Q: The target is the PTS transporter subunit EIIB from Streptococcus: MGKFEQEAKDLLQAIGGKENVTAVTHCATRMRFVLGDDKKANVKAIESIPAVKGTFTNAGQFQVIIGNDVPIFYNPQLFTPNLKTIQNPCLSL

The starting minibinder is: SRLRRVIAELERRYGYAGFMAEIVDEVEELRKRGDPRAIRELVENLLKFGRDQERMKGPEVSRDVREHAEAIAEYLSSDPAAADAIRAALNN

A model of the two together, with the target as the first chain:
């Protein structure tokens, strides 16, 4: 099992599941989500995850602060419902 | 500089230096774009983050996050529109 595999799965459930994730990326310290329904994000559950240092909402993104380990935490196949559907070259967000 | 020292303390106390440095970069990007309203909104959200973290990190974390915002305003003092946007968030 990867170092953060269970915590990443717990985060996915707490943000409303894979189908609630319209887009996902990360920066140096944060997971950055565009959610279909922001109300499905259970902030208390998310902040209870040991790898999570907090949540931060800005610029239409729900962001989860992980810290320097975010590249190990990030798994695009886990967090997106279908990479082909979301990353279709004809995307216009 | 004050900004560097505040970021070092936020790392030592809470592990936030990377996140706080990224906020500085985002503010600077918005400043270059000439978007002081977006700066104000970002800092308002940062201050809310500080208040929300009191449950997990104790009562001082909001004050320390506010000090970070003040240090950013000082760092940007040569750009009054940007610095004033931050101060508006701090006074809200």

All structures and shifts in binding here are computed predictions, unconfirmed by measurement.

The first step changes the binder's phenylalanine 19 to leucine, glutamate 26 to phenylalanine, asparagine 45 to tyrosine and arginine 55 to methionine. What happens?

A: In binder helix 2, Phe19 rests against the target's Arg30, Phe56 and Ile65, and Glu26 forms salt bridges with target Arg30 and Arg32. In helix 3, Asn45 contacts target Phe56 and hydrogen-bonds to Asn58 and the Thr57 backbone, while Arg55 pairs with target Glu47. The result is a large predicted loss, with no reliable pose. Removing charge pairs probably hurts, but no single change can be blamed.

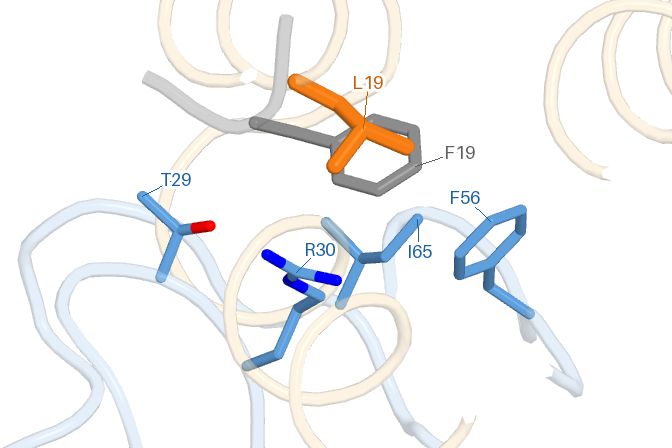
Phenylalanine 19 to leucine, overlaid on the earlier pose, with the old side chain gray, the new one orange, and target Thr29, Arg30, Phe56 and Ile65 blue. Each close-up shows one of several predicted models, with close polar atoms joined by dashes; only those that persist from model to model count as bonds in the text.

Q: What about the binder's glutamate 22 to isoleucine?

A: Glu22 lies against target residues Cys27 through Arg30. It hydrogen-bonds to the Ala28 and Thr29 backbone and the Thr29 side chain, and forms a salt bridge with Arg30. The variant is predicted to bind far worse. Its placement is uncertain, but a hydrocarbon side chain cannot supply those polar bonds.

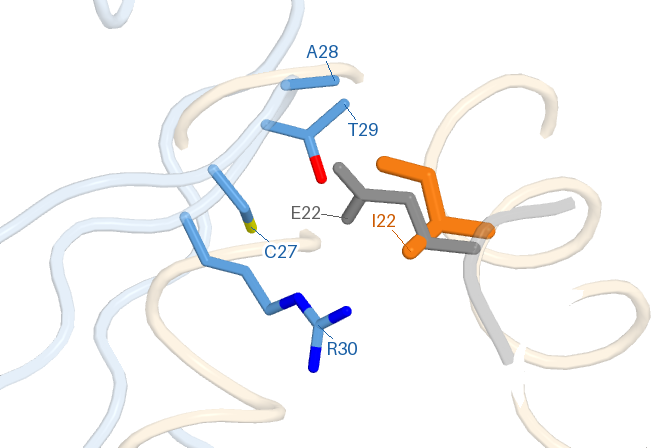
Glutamate 22 to isoleucine, overlaid on the earlier pose beside target Cys27 through Arg30.

Q: And glutamate 22 to tyrosine?

A: Replacing the same loop-binding carboxylate again brings a large predicted loss. No dependable pose emerges. Tyrosine can hydrogen-bond, but a bulky, neutral ring is presumably a poor substitute.

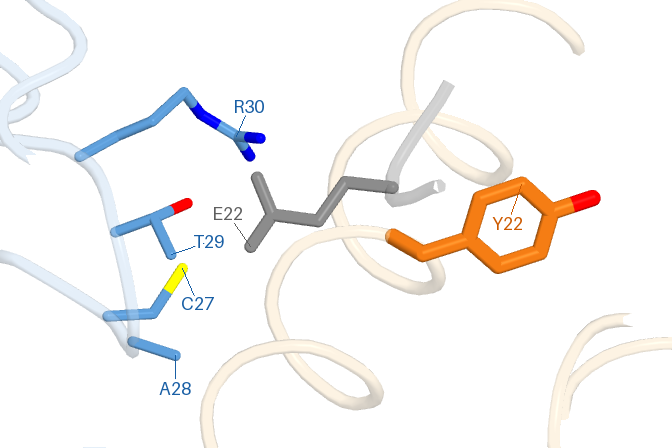
Glutamate 22 to tyrosine, with target Cys27 through Arg30.

Q: How does the binder's tyrosine 16 to lysine fare?

A: Tyr16, in a loop, hydrogen-bonds to the backbone of target Lys53. This is a much poorer predicted binder. Its contacts are unresolved, though a positive charge near Lys53 may be unfavorable.

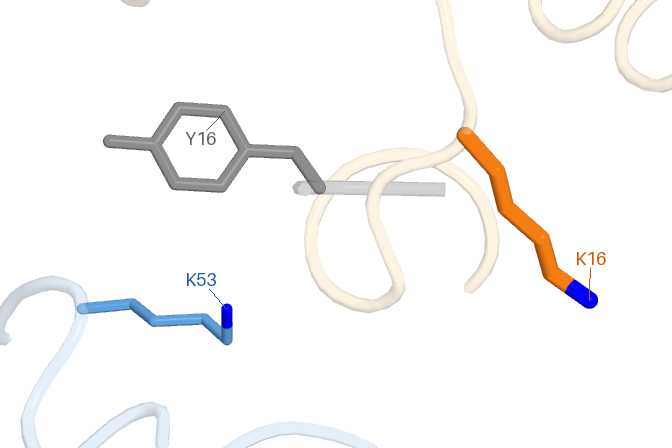
Tyrosine 16 to lysine, overlaid on the earlier pose beside target Lys53.

Q: What if the binder takes phenylalanine 19 to asparagine and methionine 56 to tyrosine?

A: Phe19 covers the target's patch around Phe56, while Met56, in helix 3, grazes target Glu47. The predicted loss is large, and the binder cannot be placed confidently. Losing aromatic packing is a plausible cause, although the changes are not separated.

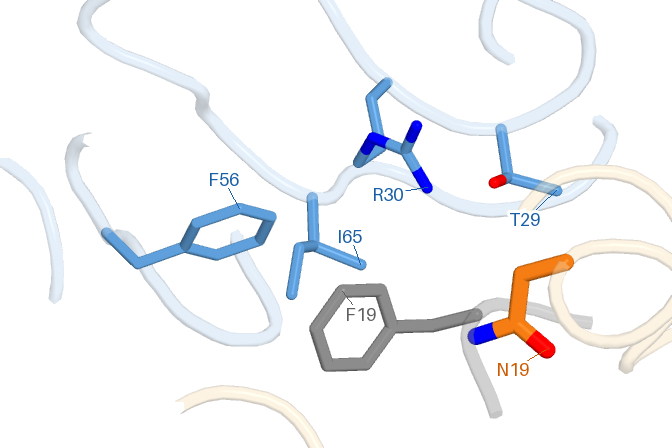
Phenylalanine 19 to asparagine, with target Thr29, Arg30, Phe56 and Ile65.

Q: Next come the binder's tyrosine 16 to isoleucine, phenylalanine 19 to tyrosine, glutamate 22 to isoleucine and phenylalanine 49 to tyrosine. What follows?

A: Tyr16, Phe19 and Glu22 hold the contacts already described, and Phe49, in helix 3, leans on target Phe56 and Ile65. The combination is predicted to bind far worse, without a settled pose. Isoleucine at 22 does that alone, so this says little about the rest.

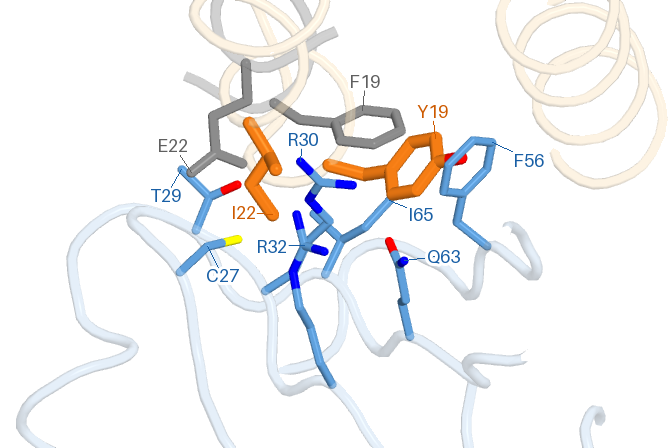
Glutamate 22 to isoleucine and phenylalanine 19 to tyrosine, overlaid on the earlier pose near target Thr29, Arg30 and Phe56.

Q: What does the binder's glycine 15 to alanine do?

A: This loop glycine only brushes target Lys53. The change gives a predicted gain and enters the working design. Ala15 sits against Lys53, its methyl group probably meeting the lysine's hydrocarbon stretch.

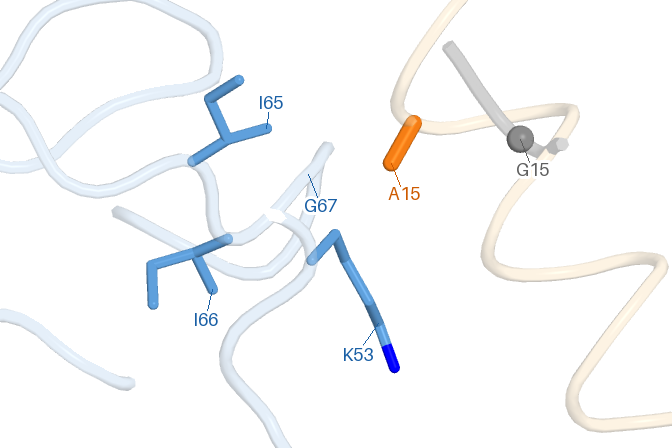
Glycine 15 to alanine, with target Lys53, Ile65, Ile66 and Gly67.

Q: On that binder, what about glycine 18 to asparagine, asparagine 45 to tyrosine, leucine 46 to tryptophan and methionine 56 to histidine?

A: Loop residue Gly18 skims target Thr29, and Leu46 in helix 3 skims target Phe56. Asn45 bonds to the target's strand, and Met56 now rests on target Glu47. A large predicted loss follows, with no trustworthy pose. Bigger rings might crowd Phe56 while sacrificing Asn45's hydrogen bonds.

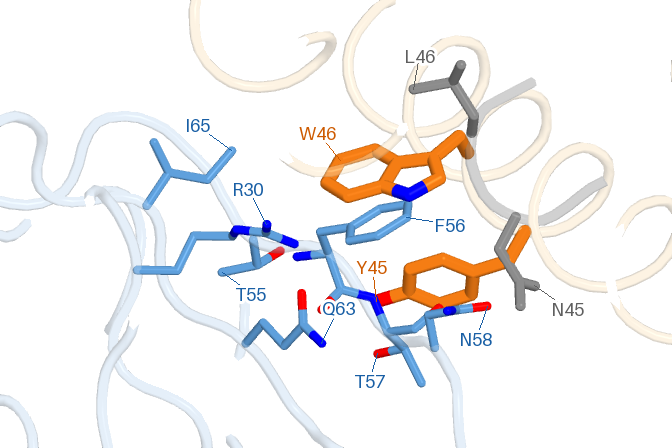
Asparagine 45 to tyrosine and leucine 46 to tryptophan, overlaid on the earlier pose near target Phe56, Thr57 and Asn58.

Q: And the binder's leucine 46 to histidine, alone?

A: Leu46 has only marginal contact with target Phe56. The variant is a far poorer predicted binder and lacks a clear pose. So light a contact does not explain this; leucine may support the binder's own fold.

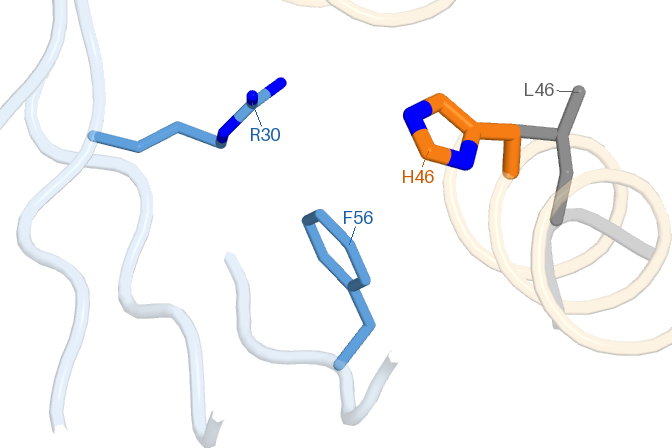
Leucine 46 to histidine, with target Arg30 and Phe56.

Q: How about the binder's tyrosine 14 to glutamine with methionine 56 to arginine?

A: Tyr14, in helix 1, has no consistent target contact, and Met56 lies against target Glu47. The pair is predicted to bind better, and both join the working design. Gln14 just grazes target Asn68. Arg56 keeps the Glu47 packing, adding a salt bridge and a hydrogen bond to its backbone. That charge pairing is the likelier contributor, though it is not isolated.

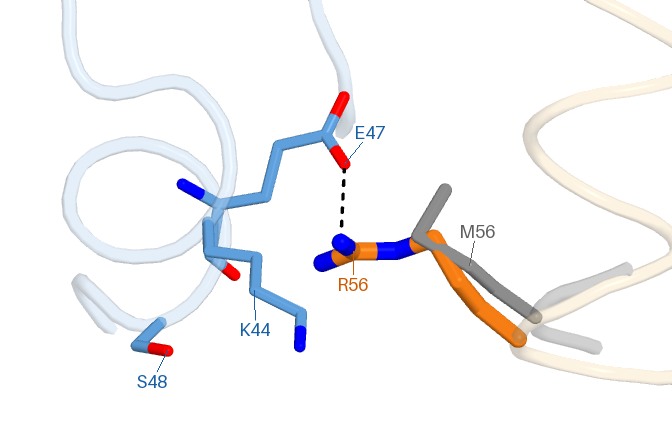
Methionine 56 to arginine, with target Lys44, Glu47 and Ser48.

Q: The next step changes the binder's arginine 12 to leucine, glutamate 22 to aspartate, isoleucine 23 to leucine and leucine 46 to histidine. How does it compare?

A: Arg12, in helix 1, brushes target Lys53, and Glu22 holds target Ala28 through Arg30. Ile23, in helix 2, presses on target Phe56, which Leu46 skims. There is a large predicted loss, leaving the pose uncertain. Histidine at 46 could account for it, so aspartate's shorter reach cannot be judged separately.

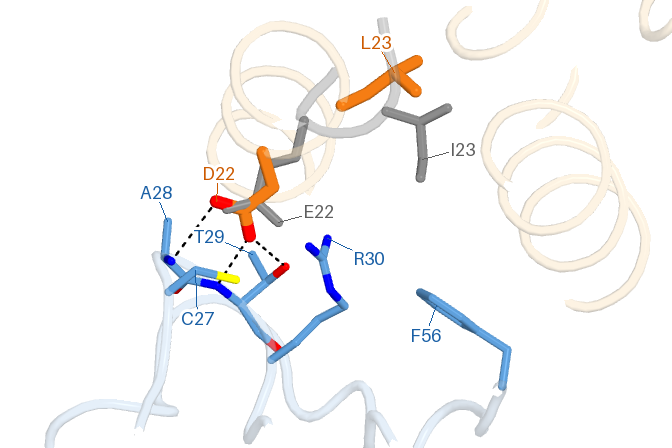
Glutamate 22 to aspartate and isoleucine 23 to leucine, with target Cys27 through Arg30 and Phe56.

Q: What of the binder's alanine 15 to arginine, phenylalanine 19 to tyrosine, glutamate 22 to aspartate and phenylalanine 49 to arginine?

A: Ala15 contacts target Lys53, Glu22 holds the target's loop, and both phenylalanines cover target Phe56 and Ile65. This version is predicted to bind much worse. Its contacts are unreliable, but putting a charge on that hydrophobic patch may contribute.

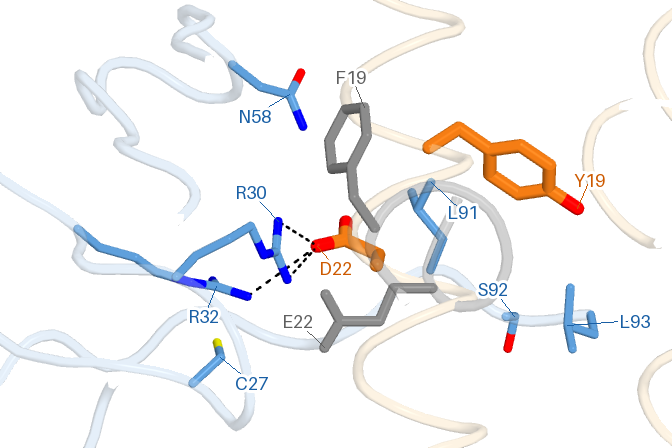
Glutamate 22 to aspartate and phenylalanine 19 to tyrosine, with target Cys27, Arg30, Arg32 and Asn58.

Q: And the binder's phenylalanine 19 to glutamate, glutamate 22 to alanine, leucine 42 to phenylalanine and leucine 46 to histidine?

A: Phe19, helix 3's Leu42 and, faintly, Leu46 meet target Phe56, while Glu22 pairs with target Arg30. The outcome is a large predicted loss with no convincing pose. Packing and polar bonds probably both suffer, and histidine at 46 is already costly alone.

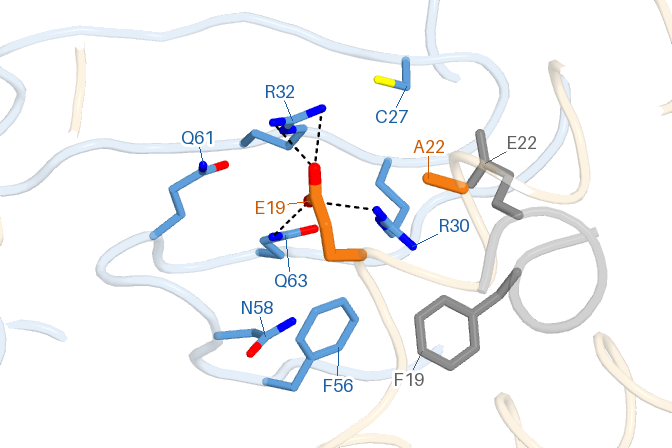
Glutamate 22 to alanine and phenylalanine 19 to glutamate, with target Cys27, Arg30, Arg32 and Phe56.

Q: What comes of the binder's glutamine 14 to tyrosine, alanine 15 to glycine, alanine 17 to glycine and lysine 32 to arginine?

A: Gln14 grazes target Asn68 and Ala15 rests on target Lys53. Neither Ala17 in the loop nor Lys32 in helix 2 has a lasting target contact. This is a better predicted binder and becomes the working design.

Gly17 makes a backbone-to-backbone hydrogen bond with target Asn68. The binder's Tyr14 and Arg32 make no stable contact, and Gly15 only brushes target Lys53. Glu22 stops packing against target Arg30 but keeps the salt bridge. Glycine's flexibility may let the loop reach Asn68, though the gain belongs to the whole set.

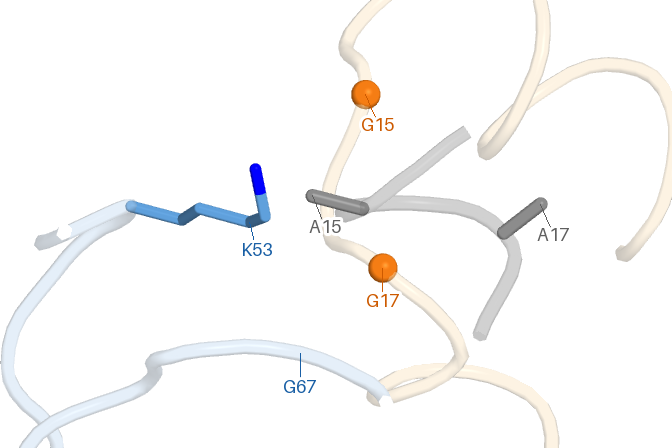
Alanine 15 to glycine and alanine 17 to glycine, with the old binder overlaid on the new pose near target Lys53 and Gly67.

Q: From there, what about the binder's tyrosine 16 to arginine, glutamate 41 to phenylalanine, leucine 42 to aspartate and asparagine 45 to methionine?

A: Tyr16 now only skims target Lys53 and Ile65, and Glu41, in helix 3, skims target Asn58. Leu42 and Asn45 engage the target's Phe56 strand. The predicted loss is large, and the placement doubtful. Likely costs include a charge beside Phe56 and the removal of Asn45's amide.

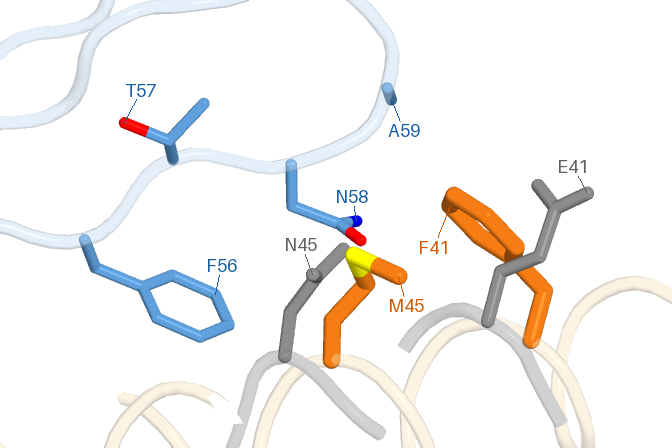
Asparagine 45 to methionine and glutamate 41 to phenylalanine, overlaid on the earlier pose beside target Phe56 through Ala59.

Q: Suppose the binder takes tyrosine 16 to isoleucine, phenylalanine 19 to isoleucine, glutamate 22 to asparagine and glutamate 26 to aspartate?

A: Tyr16 lightly touches target Lys53 and Ile65, and Phe19 covers the hydrophobic patch. Both glutamates pair with target Arg30, and Glu26 also with target Arg32. It is predicted to bind far worse, with no firm pose. The smaller side chains may fall short of their partners, and position 22 loses its charge.

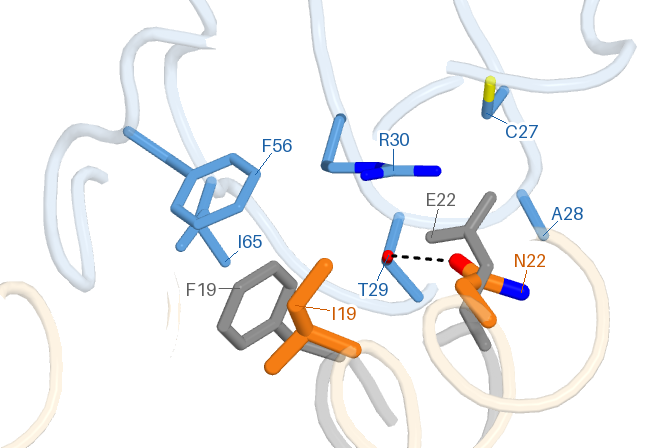
Glutamate 22 to asparagine and phenylalanine 19 to isoleucine, with target Cys27 through Arg30, Phe56 and Ile65.

Q: How does the binder's alanine 88 to arginine do?

A: Ala88, in helix 5, has no regular contact with the target. Predicted binding is essentially unchanged, and the working design keeps alanine. Arg88 finds no steady partner either, presumably being too far from the interface.

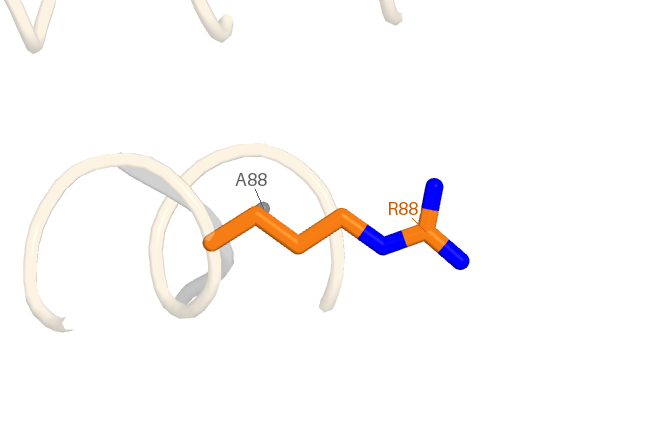
Alanine 88 to arginine, with no target residue near enough to draw.

Q: And the binder's glutamate 22 to methionine?

A: Glu22 still bonds to target Ala28, Thr29 and Arg30. Methionine brings a large predicted loss and an undetermined pose. It is similarly long and flexible, which suggests, as with isoleucine and tyrosine, that the missing carboxylate matters.

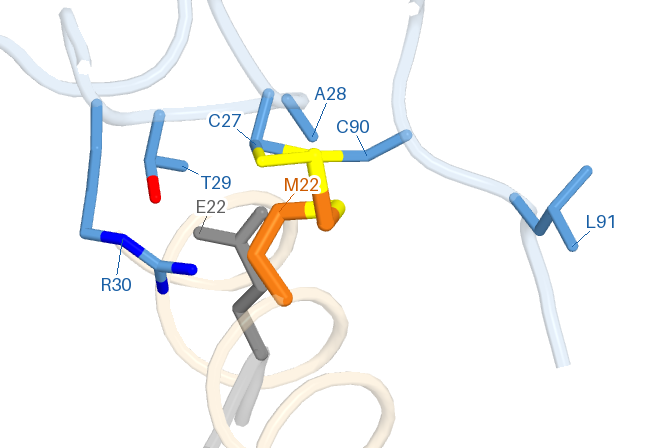
Glutamate 22 to methionine, with target Cys27 through Arg30, Cys90 and Leu91.

Q: Which design comes out best overall?

A: It is the working design, predicted to bind far better than the start, with a confidently modelled interface. Its net changes are alanine 17 to glycine, lysine 32 to arginine and methionine 56 to arginine: SRLRRVIAELERRYGYGGFMAEIVDEVEELRRRGDPRAIRELVENLLKFGRDQERRKGPEVSRDVREHAEAIAEYLSSDPAAADAIRAALNN

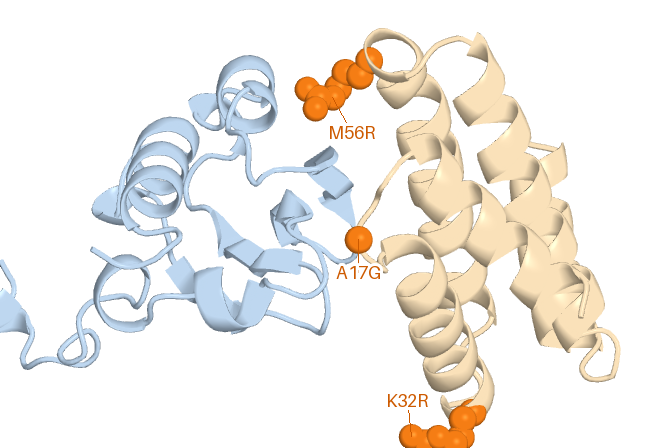
The whole final complex, with the target pale blue, the binder pale orange and side chains differing from the start as orange spheres.

Q: What does this target want from a binder?

A: The predictions favor a hydrophobic center with polar anchors around it. The binder's Phe19, Ile23, Leu42 and Phe49 cover target Phe56, with both aromatic rings also reaching Ile65. Glu22 supplies a carboxylate for the target's Ala28, Thr29 and Arg30, and Glu26 another for its Arg30 and Arg32. Asn45 offers an amide to target Thr57 and Asn58, while Arg55 and Arg56 bring positive charge to target Glu47. Gly17 adds a backbone bond to target Asn68.

They disfavor isoleucine, tyrosine or methionine at binder position 22, lysine at 16 and histidine at 46, each a large predicted loss alone. Less directly, since those changes come in groups, they also argue against polar or charged replacements in the hydrophobic center.